# Variants of a minibinder against a UPF0033 domain-containing protein

The target was a UPF0033 domain-containing protein from Sphingomonadaceae.

Target sequence: MSGSPLLVDARGMRCPWPVLRVARAARQAGAGVTIHVVADDPAAPGELARLVAANGWSISPADTAIGRGSAITVPPRD

Starting binder sequence: SPRIFRAVMDEAGRIITSLINANLESAEEVIRGKRQVLKLMRDNLDMGSPAAQDLLEDVEAGFDLAMNLFKIARAAKAANQ

The predicted pose of the binder on its target:
Amino acid sequence: MSGSPLLVDARGMRCPWPVLRVARAARQAGAGVTIHVVADDPAAPGELARLVAANGWSISPADTAIGRGSAITVPPRD
Amino acid sequence: SPRIFRAVMDEAGRIITSLINANLESAEEVIRGKRQVLKLMRDNLDMGSPAAQDLLEDVEAGFDLAMNLFKIARAAKAANQ
Repeated sequence: MSGSPLLVDARGMRCPWPVLRVARAARQAGAGVTIHVVADDPAAPGELARLVAANGWSISPADTAIGRGSAITVPPRD
Repeated sequence: SPRIFRAVMDEAGRIITSLINANLESAEEVIRGKRQVLKLMRDNLDMGSPAAQDLLEDVEAGFDLAMNLFKIARAAKAANQ
């Protein structure tokens, strides 16, 4: 139940849309979620790092249901 | 219309990308950009449609990100003075 990642499939999307899809998923889910994202625009890793830094989240490489991507952790809040 | 939707989407993307990547002088630049994109969407799209609502969610997330990045940059600038 908790701990199931939300998947953002951003393959084929040009920036800024991959990072915005992740940001949107986080807004909608709230706190305490893991988001898996796969994107192929070369600018996406840098934009994802900036999103993570802006929000105090964390990011690491991950194997996702649709391939190698990133896991973004949105920590719990009160 | 698919052509109109794509044009609105492309313009919104250009505005958001510009704000995310620029050294902004004030939060007003983000606020003005958001106002421009929301007006563009309302003037050209059926905002009751699922596609327009989907785009709106992305756009809102984009302007929140732009504002957060501005605040971080402003705080970093203050720390260097």

All structures and binding effects described here were computed, so none should be taken as an experimental result.

## Step 1: I16F

For binding to the target, I16F was predicted to be detrimental. In the binder's first helix, I16 rested against target L20, and phenylalanine kept that contact while also reaching target P16. The added contact brought no benefit, possibly because a rigid ring fitted this spot less well than isoleucine. The starting design stayed in place.

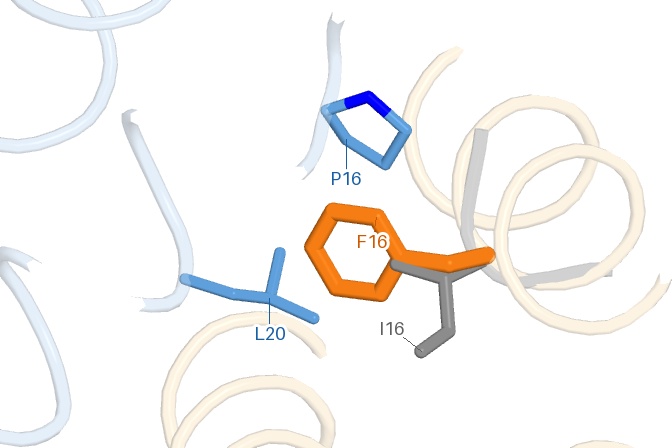
Binder edit I16F beside target P16 and L20, with the old side chain in gray, the new one in orange and target residues in blue. The close-ups each come from a single predicted structure, whose polar contacts are dashed; the discussion ignores those that don't recur across predictions.

## Step 2: M9R

The computed binding call for M9R was essentially no change. Methionine and arginine both lay against target W17 from helix 1, so the long arginine side chain presumably stood in for methionine along the indole ring. The edit was not kept.

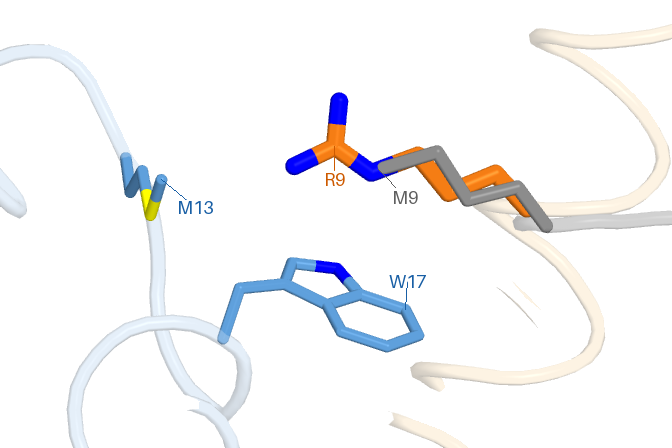
Binder edit M9R near target M13 and W17.

## Step 3: M9W and L69E

The variant with M9W and L69E showed a large loss in predicted affinity. Tryptophan still met target W17, and binder T17 picked up target P16. In helix 3, however, L69 had sat against target A54, whereas glutamate only grazed A54 and R50. Trading a nonpolar contact for a poorly engaged charge may have been costly, though the bulky tryptophan could also have contributed. Both edits were dropped.

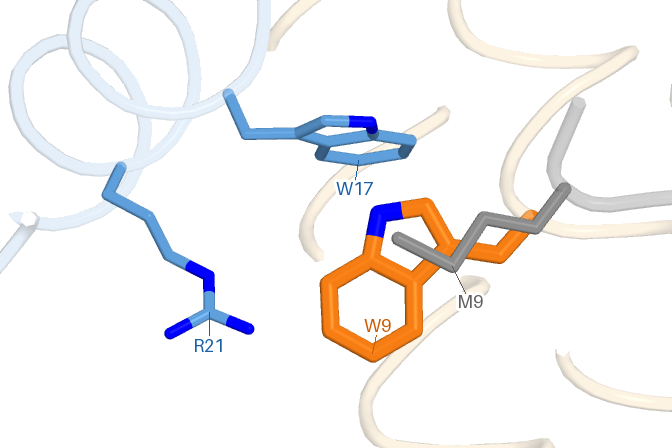
Binder edit M9W with target W17 and R21.

## Step 4: M9K

Assessed for binding to the target, the M9K variant was predicted to bind more strongly than the best design so far. Lysine leaned on target W17 just as methionine had. It can lay its carbon chain along an indole and offer the ring a positive charge, but arginine had brought no gain, so charge alone was an unlikely explanation. The contacts did not reveal the difference. M9K was carried forward.

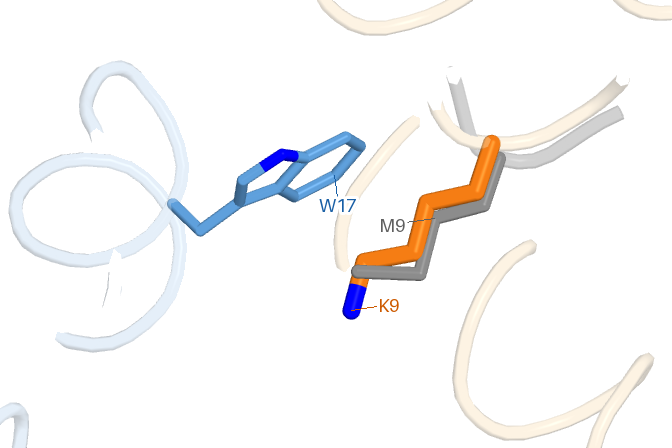
Binder edit M9K next to target W17.

## Step 5: A12Y and E57Q

For this binder, A12Y with E57Q hindered modelled binding. In helix 1, A12 had only brushed target W17, while tyrosine pressed against both W17 and L20. In helix 3, glutamine stayed against target R24 but lost the hydrogen bond that E57 had made to target Q28.

Elsewhere, binder D54 lost its salt bridge to target R21, binder L55 left target W17, and binder K9 came close to the likewise positive R21. The tyrosine may have crowded its neighbors, but neither edit was tested alone, and neither was kept.

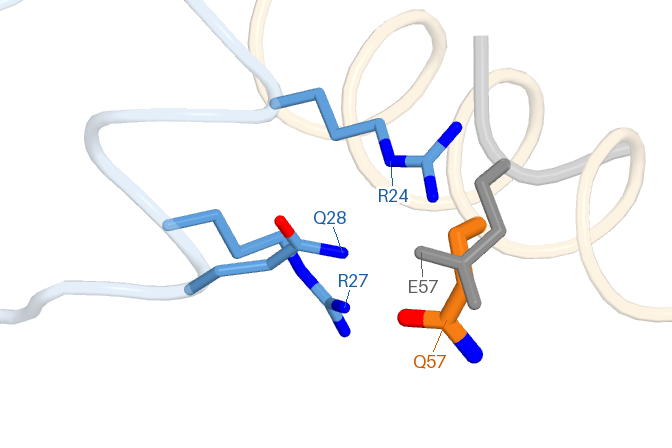
Binder edit E57Q with target R24, R27 and Q28.

## Step 6: I20M and L55I

Together, I20M and L55I were beneficial for predicted binding. Position 20, in helix 1, kept its backbone hydrogen bond to target R50, and the flexible methionine also reached target E47. Position 55, in helix 3, stayed against target W17, which now met binder V59 as well. A closer fit at either site could have accounted for the gain. Both edits joined M9K in the best design so far.

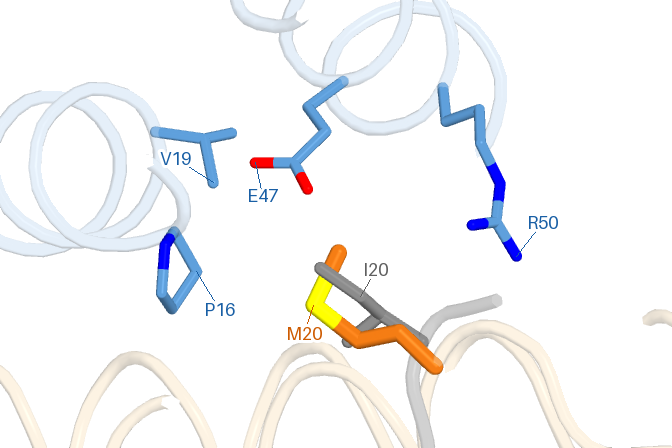
Binder edit I20M among target P16, V19, E47 and R50.

## Step 7: M20W

The binding call for M20W was a large predicted loss. The backbone hydrogen bond to target R50 survived, but the side chain left target E47 for P16, V19 and L20. Those nonpolar partners would seem to suit tryptophan, so the trouble may have been its bulk in a space that had accepted isoleucine and methionine. M20 was retained.

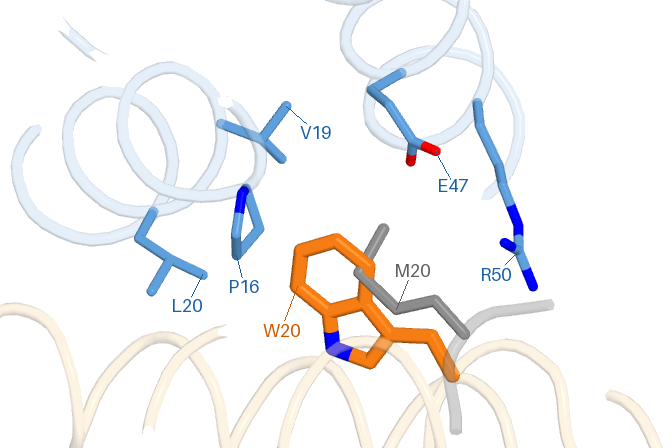
Binder edit M20W with target P16, V19, L20, E47 and R50.

## Step 8: E57Y and E60Q

The variant with E57Y and E60Q showed about the same computed affinity as the best design so far. Tyrosine lay along target R24 as glutamate had, and position 60, also in helix 3, only skimmed target R27 before and after. Neither glutamate formed a salt bridge in that design, which may explain why their charges seemed dispensable. The pair was not adopted.

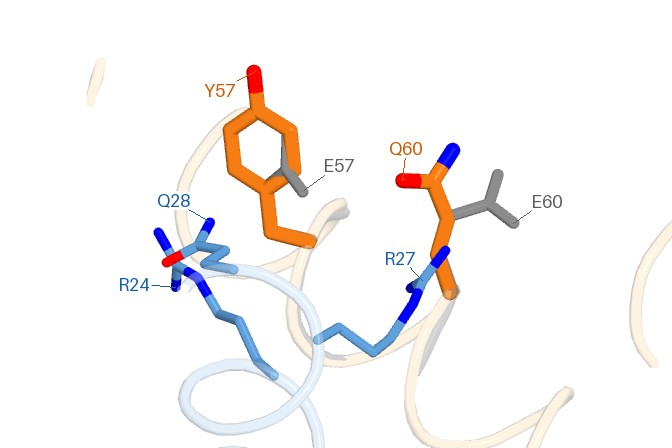
Binder edits E57Y and E60Q near target R24, R27 and Q28.

## Step 9: K9V and T17F

With K9V and T17F, the binder was expected to bind less strongly than the best design so far. Valine maintained the contact with target W17. In helix 1, T17 had hardly reached target P16, whereas phenylalanine met C15, P16 and E47, and binder I16 also gained P16. Losing the favorable lysine may have outweighed these additions, or the ring itself may have fitted poorly. Both edits were discarded.

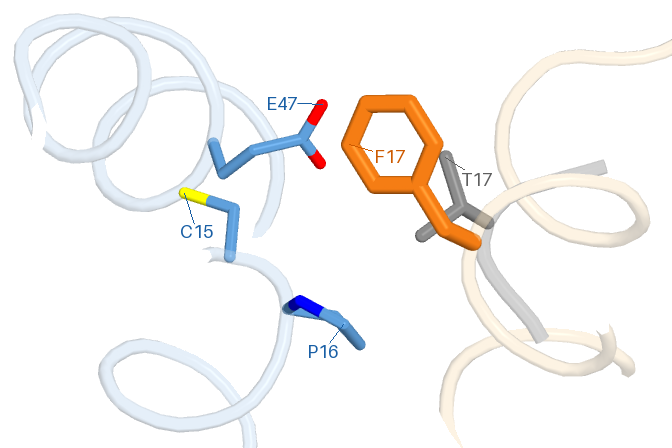
Binder edit T17F beside target C15, P16 and E47.

## Step 10: K9I and G62K

Combining K9I and G62K severely hindered predicted binding. Isoleucine still touched target W17. In helix 3, G62 had made only glancing contact with target L20, and now both the new lysine and binder D58 pressed on that leucine.

Meanwhile, binder M20 and N21 lost their hydrogen bonds to target R50, and binder A61 came away from target A23. A long, charged side chain in place of glycine plausibly wedged the surfaces apart, although removing K9 may have added to the cost. Neither edit was kept.

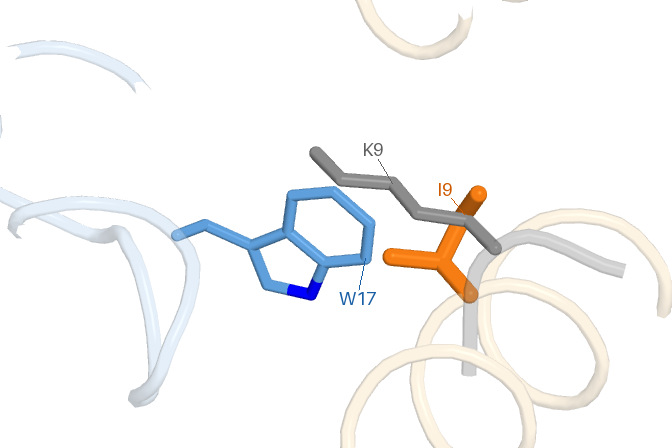
Binder edit K9I next to target W17.

## Step 11: N21D

For modelled binding to the target, N21D was neutral. This helix 1 position exchanged a hydrogen bond to target R50 for a salt bridge with the same arginine. The extra attraction may have been offset by the cost of pulling water away from the charges. N21 stayed.

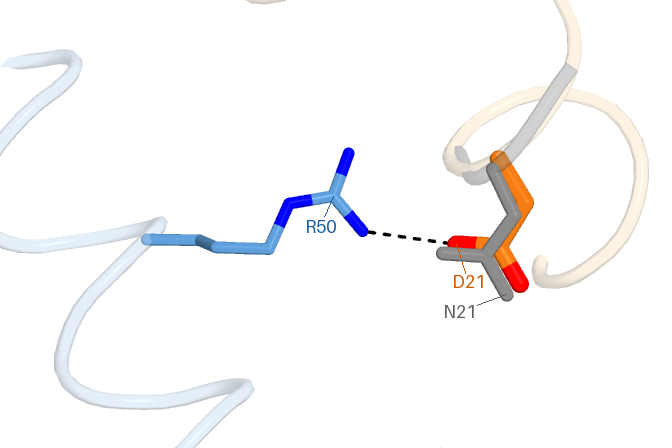
Binder edit N21D with target R50.

## Step 12: D58M

The computed call for D58M was no real change in binding. From helix 3, D58 had lain against target W17 and R21 and formed salt bridges with R21 and R24. Methionine touched all of these plus target L20, but gave up the salt bridges, and binder D54 also lost its bridge to R21. Added nonpolar contact perhaps balanced the lost charge pairing. The aspartate was retained.

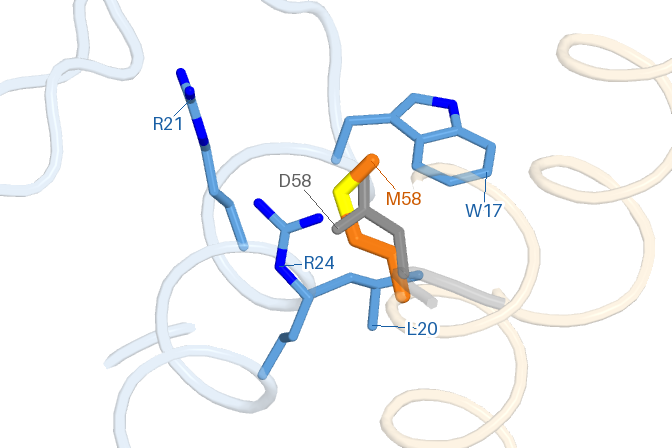
Binder edit D58M among target W17, L20, R21 and R24.

## Step 13: D54E and D64E

The variant with D54E and D64E left predicted affinity about where it was. Both helix 3 acids grew by a methylene and kept their salt bridges, position 54 with target R21 and R24 and position 64 with target R27. The backbone hydrogen bond from position 54 to R24 disappeared. With the charge pairs intact, length seemed to matter little, and the edits were not carried forward.

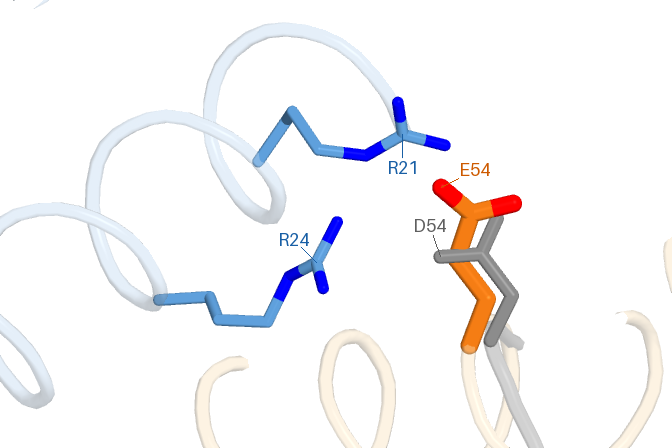
Binder edit D54E with target R21 and R24.

## Step 14: D64E

The variant with D64E alone was predicted to bind about as strongly as the best design so far. Glutamate preserved the salt bridge to target R27 and also lay against that residue, which suggested that either acid could serve here. D64 remained.

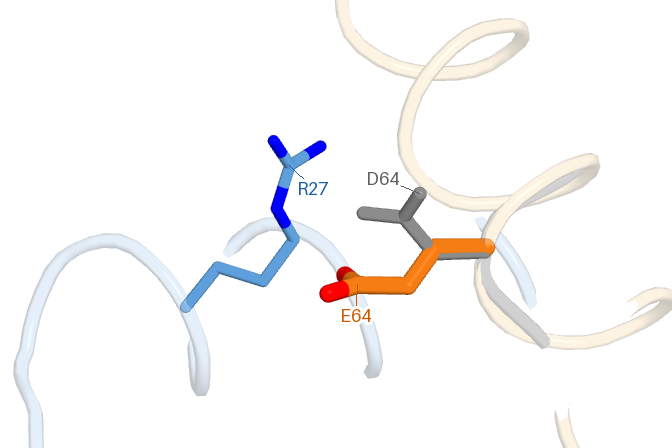
Binder edit D64E beside target R27.

## Step 15: L69Y

For this binder, L69Y helped predicted binding. In the best design so far, L69 made only marginal contact with target R50 and A54. Tyrosine settled against both and formed a hydrogen bond to the backbone of target L51. Its ring probably spanned a gap that leucine had left, with the hydroxyl adding a polar anchor. The edit was carried forward.

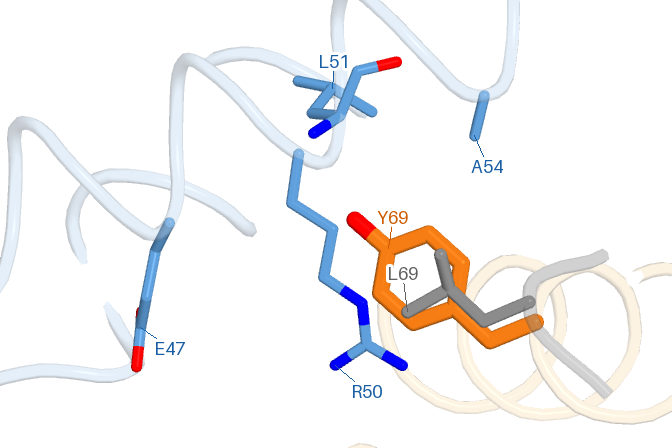
Binder edit L69Y with target E47, R50, L51 and A54.

## Step 16: D58Y and I72F

D58Y with I72F was strongly detrimental to computed binding. Tyrosine touched target W17, L20, R21 and R24, replacing the aspartate's salt bridges with hydrogen bonds. Further along helix 3, phenylalanine added target A53 to the A54 contact that I72 had made.

Binder D54 lost its salt bridge to target R21 and its backbone hydrogen bond to R24, and binder V59 left target W17. New contacts did not compensate: binder E57 paired with target R24, binder L65 met target V19, and binder Y69 met target L51. Since D58M had been tolerated, lost charge alone was an unlikely cause, and crowding by one or both rings seemed more plausible. Both edits were dropped.

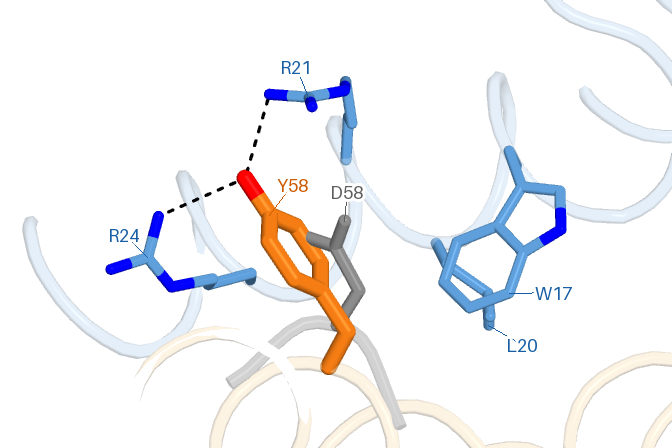
Binder edit D58Y among target W17, L20, R21 and R24.

## The best design and what the target favored

The best design overall carried M9K, I20M, L55I and L69Y. Its predicted binding was far better than that of the start, and its interface was modelled with confidence.

Final binder sequence: SPRIFRAVKDEAGRIITSLMNANLESAEEVIRGKRQVLKLMRDNLDMGSPAAQDILEDVEAGFDLAMNYFKIARAAKAANQ

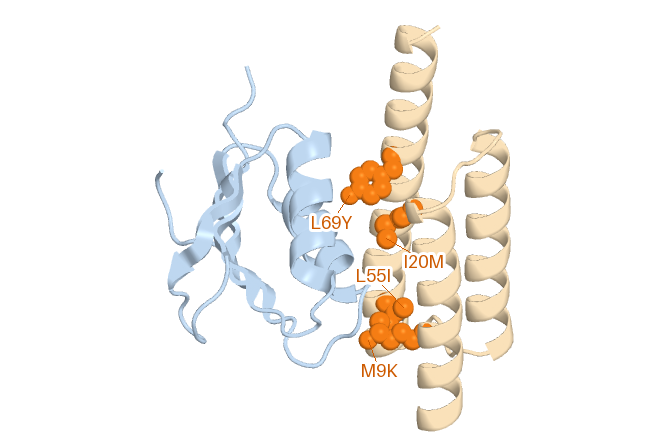
The final complex, with the target in pale blue, the binder in pale orange and side chains that differ from the start as orange spheres.

The predictions favored a binder that covered target W17 and L20 with small or aliphatic side chains, here A12, I16, I55 and V59, together with lysine at position 9. Target R21, R24 and R27 were met by acids at binder positions 54, 58 and 64, though glutamate served at 54 and 64 and methionine was tolerated at 58. Around target R50, L51 and A54, the preferred binder had methionine at 20 (tested only alongside L55I), a hydrogen-bonding residue at 21, aliphatic residues at 65 and 72, and tyrosine at 69.

The predictions argued against large rings at binder positions 16 and 20. Paired edits also cast doubt, less conclusively, on rings at 9, 12, 17, 58 and 72, valine or isoleucine at 9, lysine at 62 and glutamate at 69. Extra contact alone was a poor guide to modelled binding: the one ring that helped replaced a loosely engaged leucine and brought a hydrogen bond with it.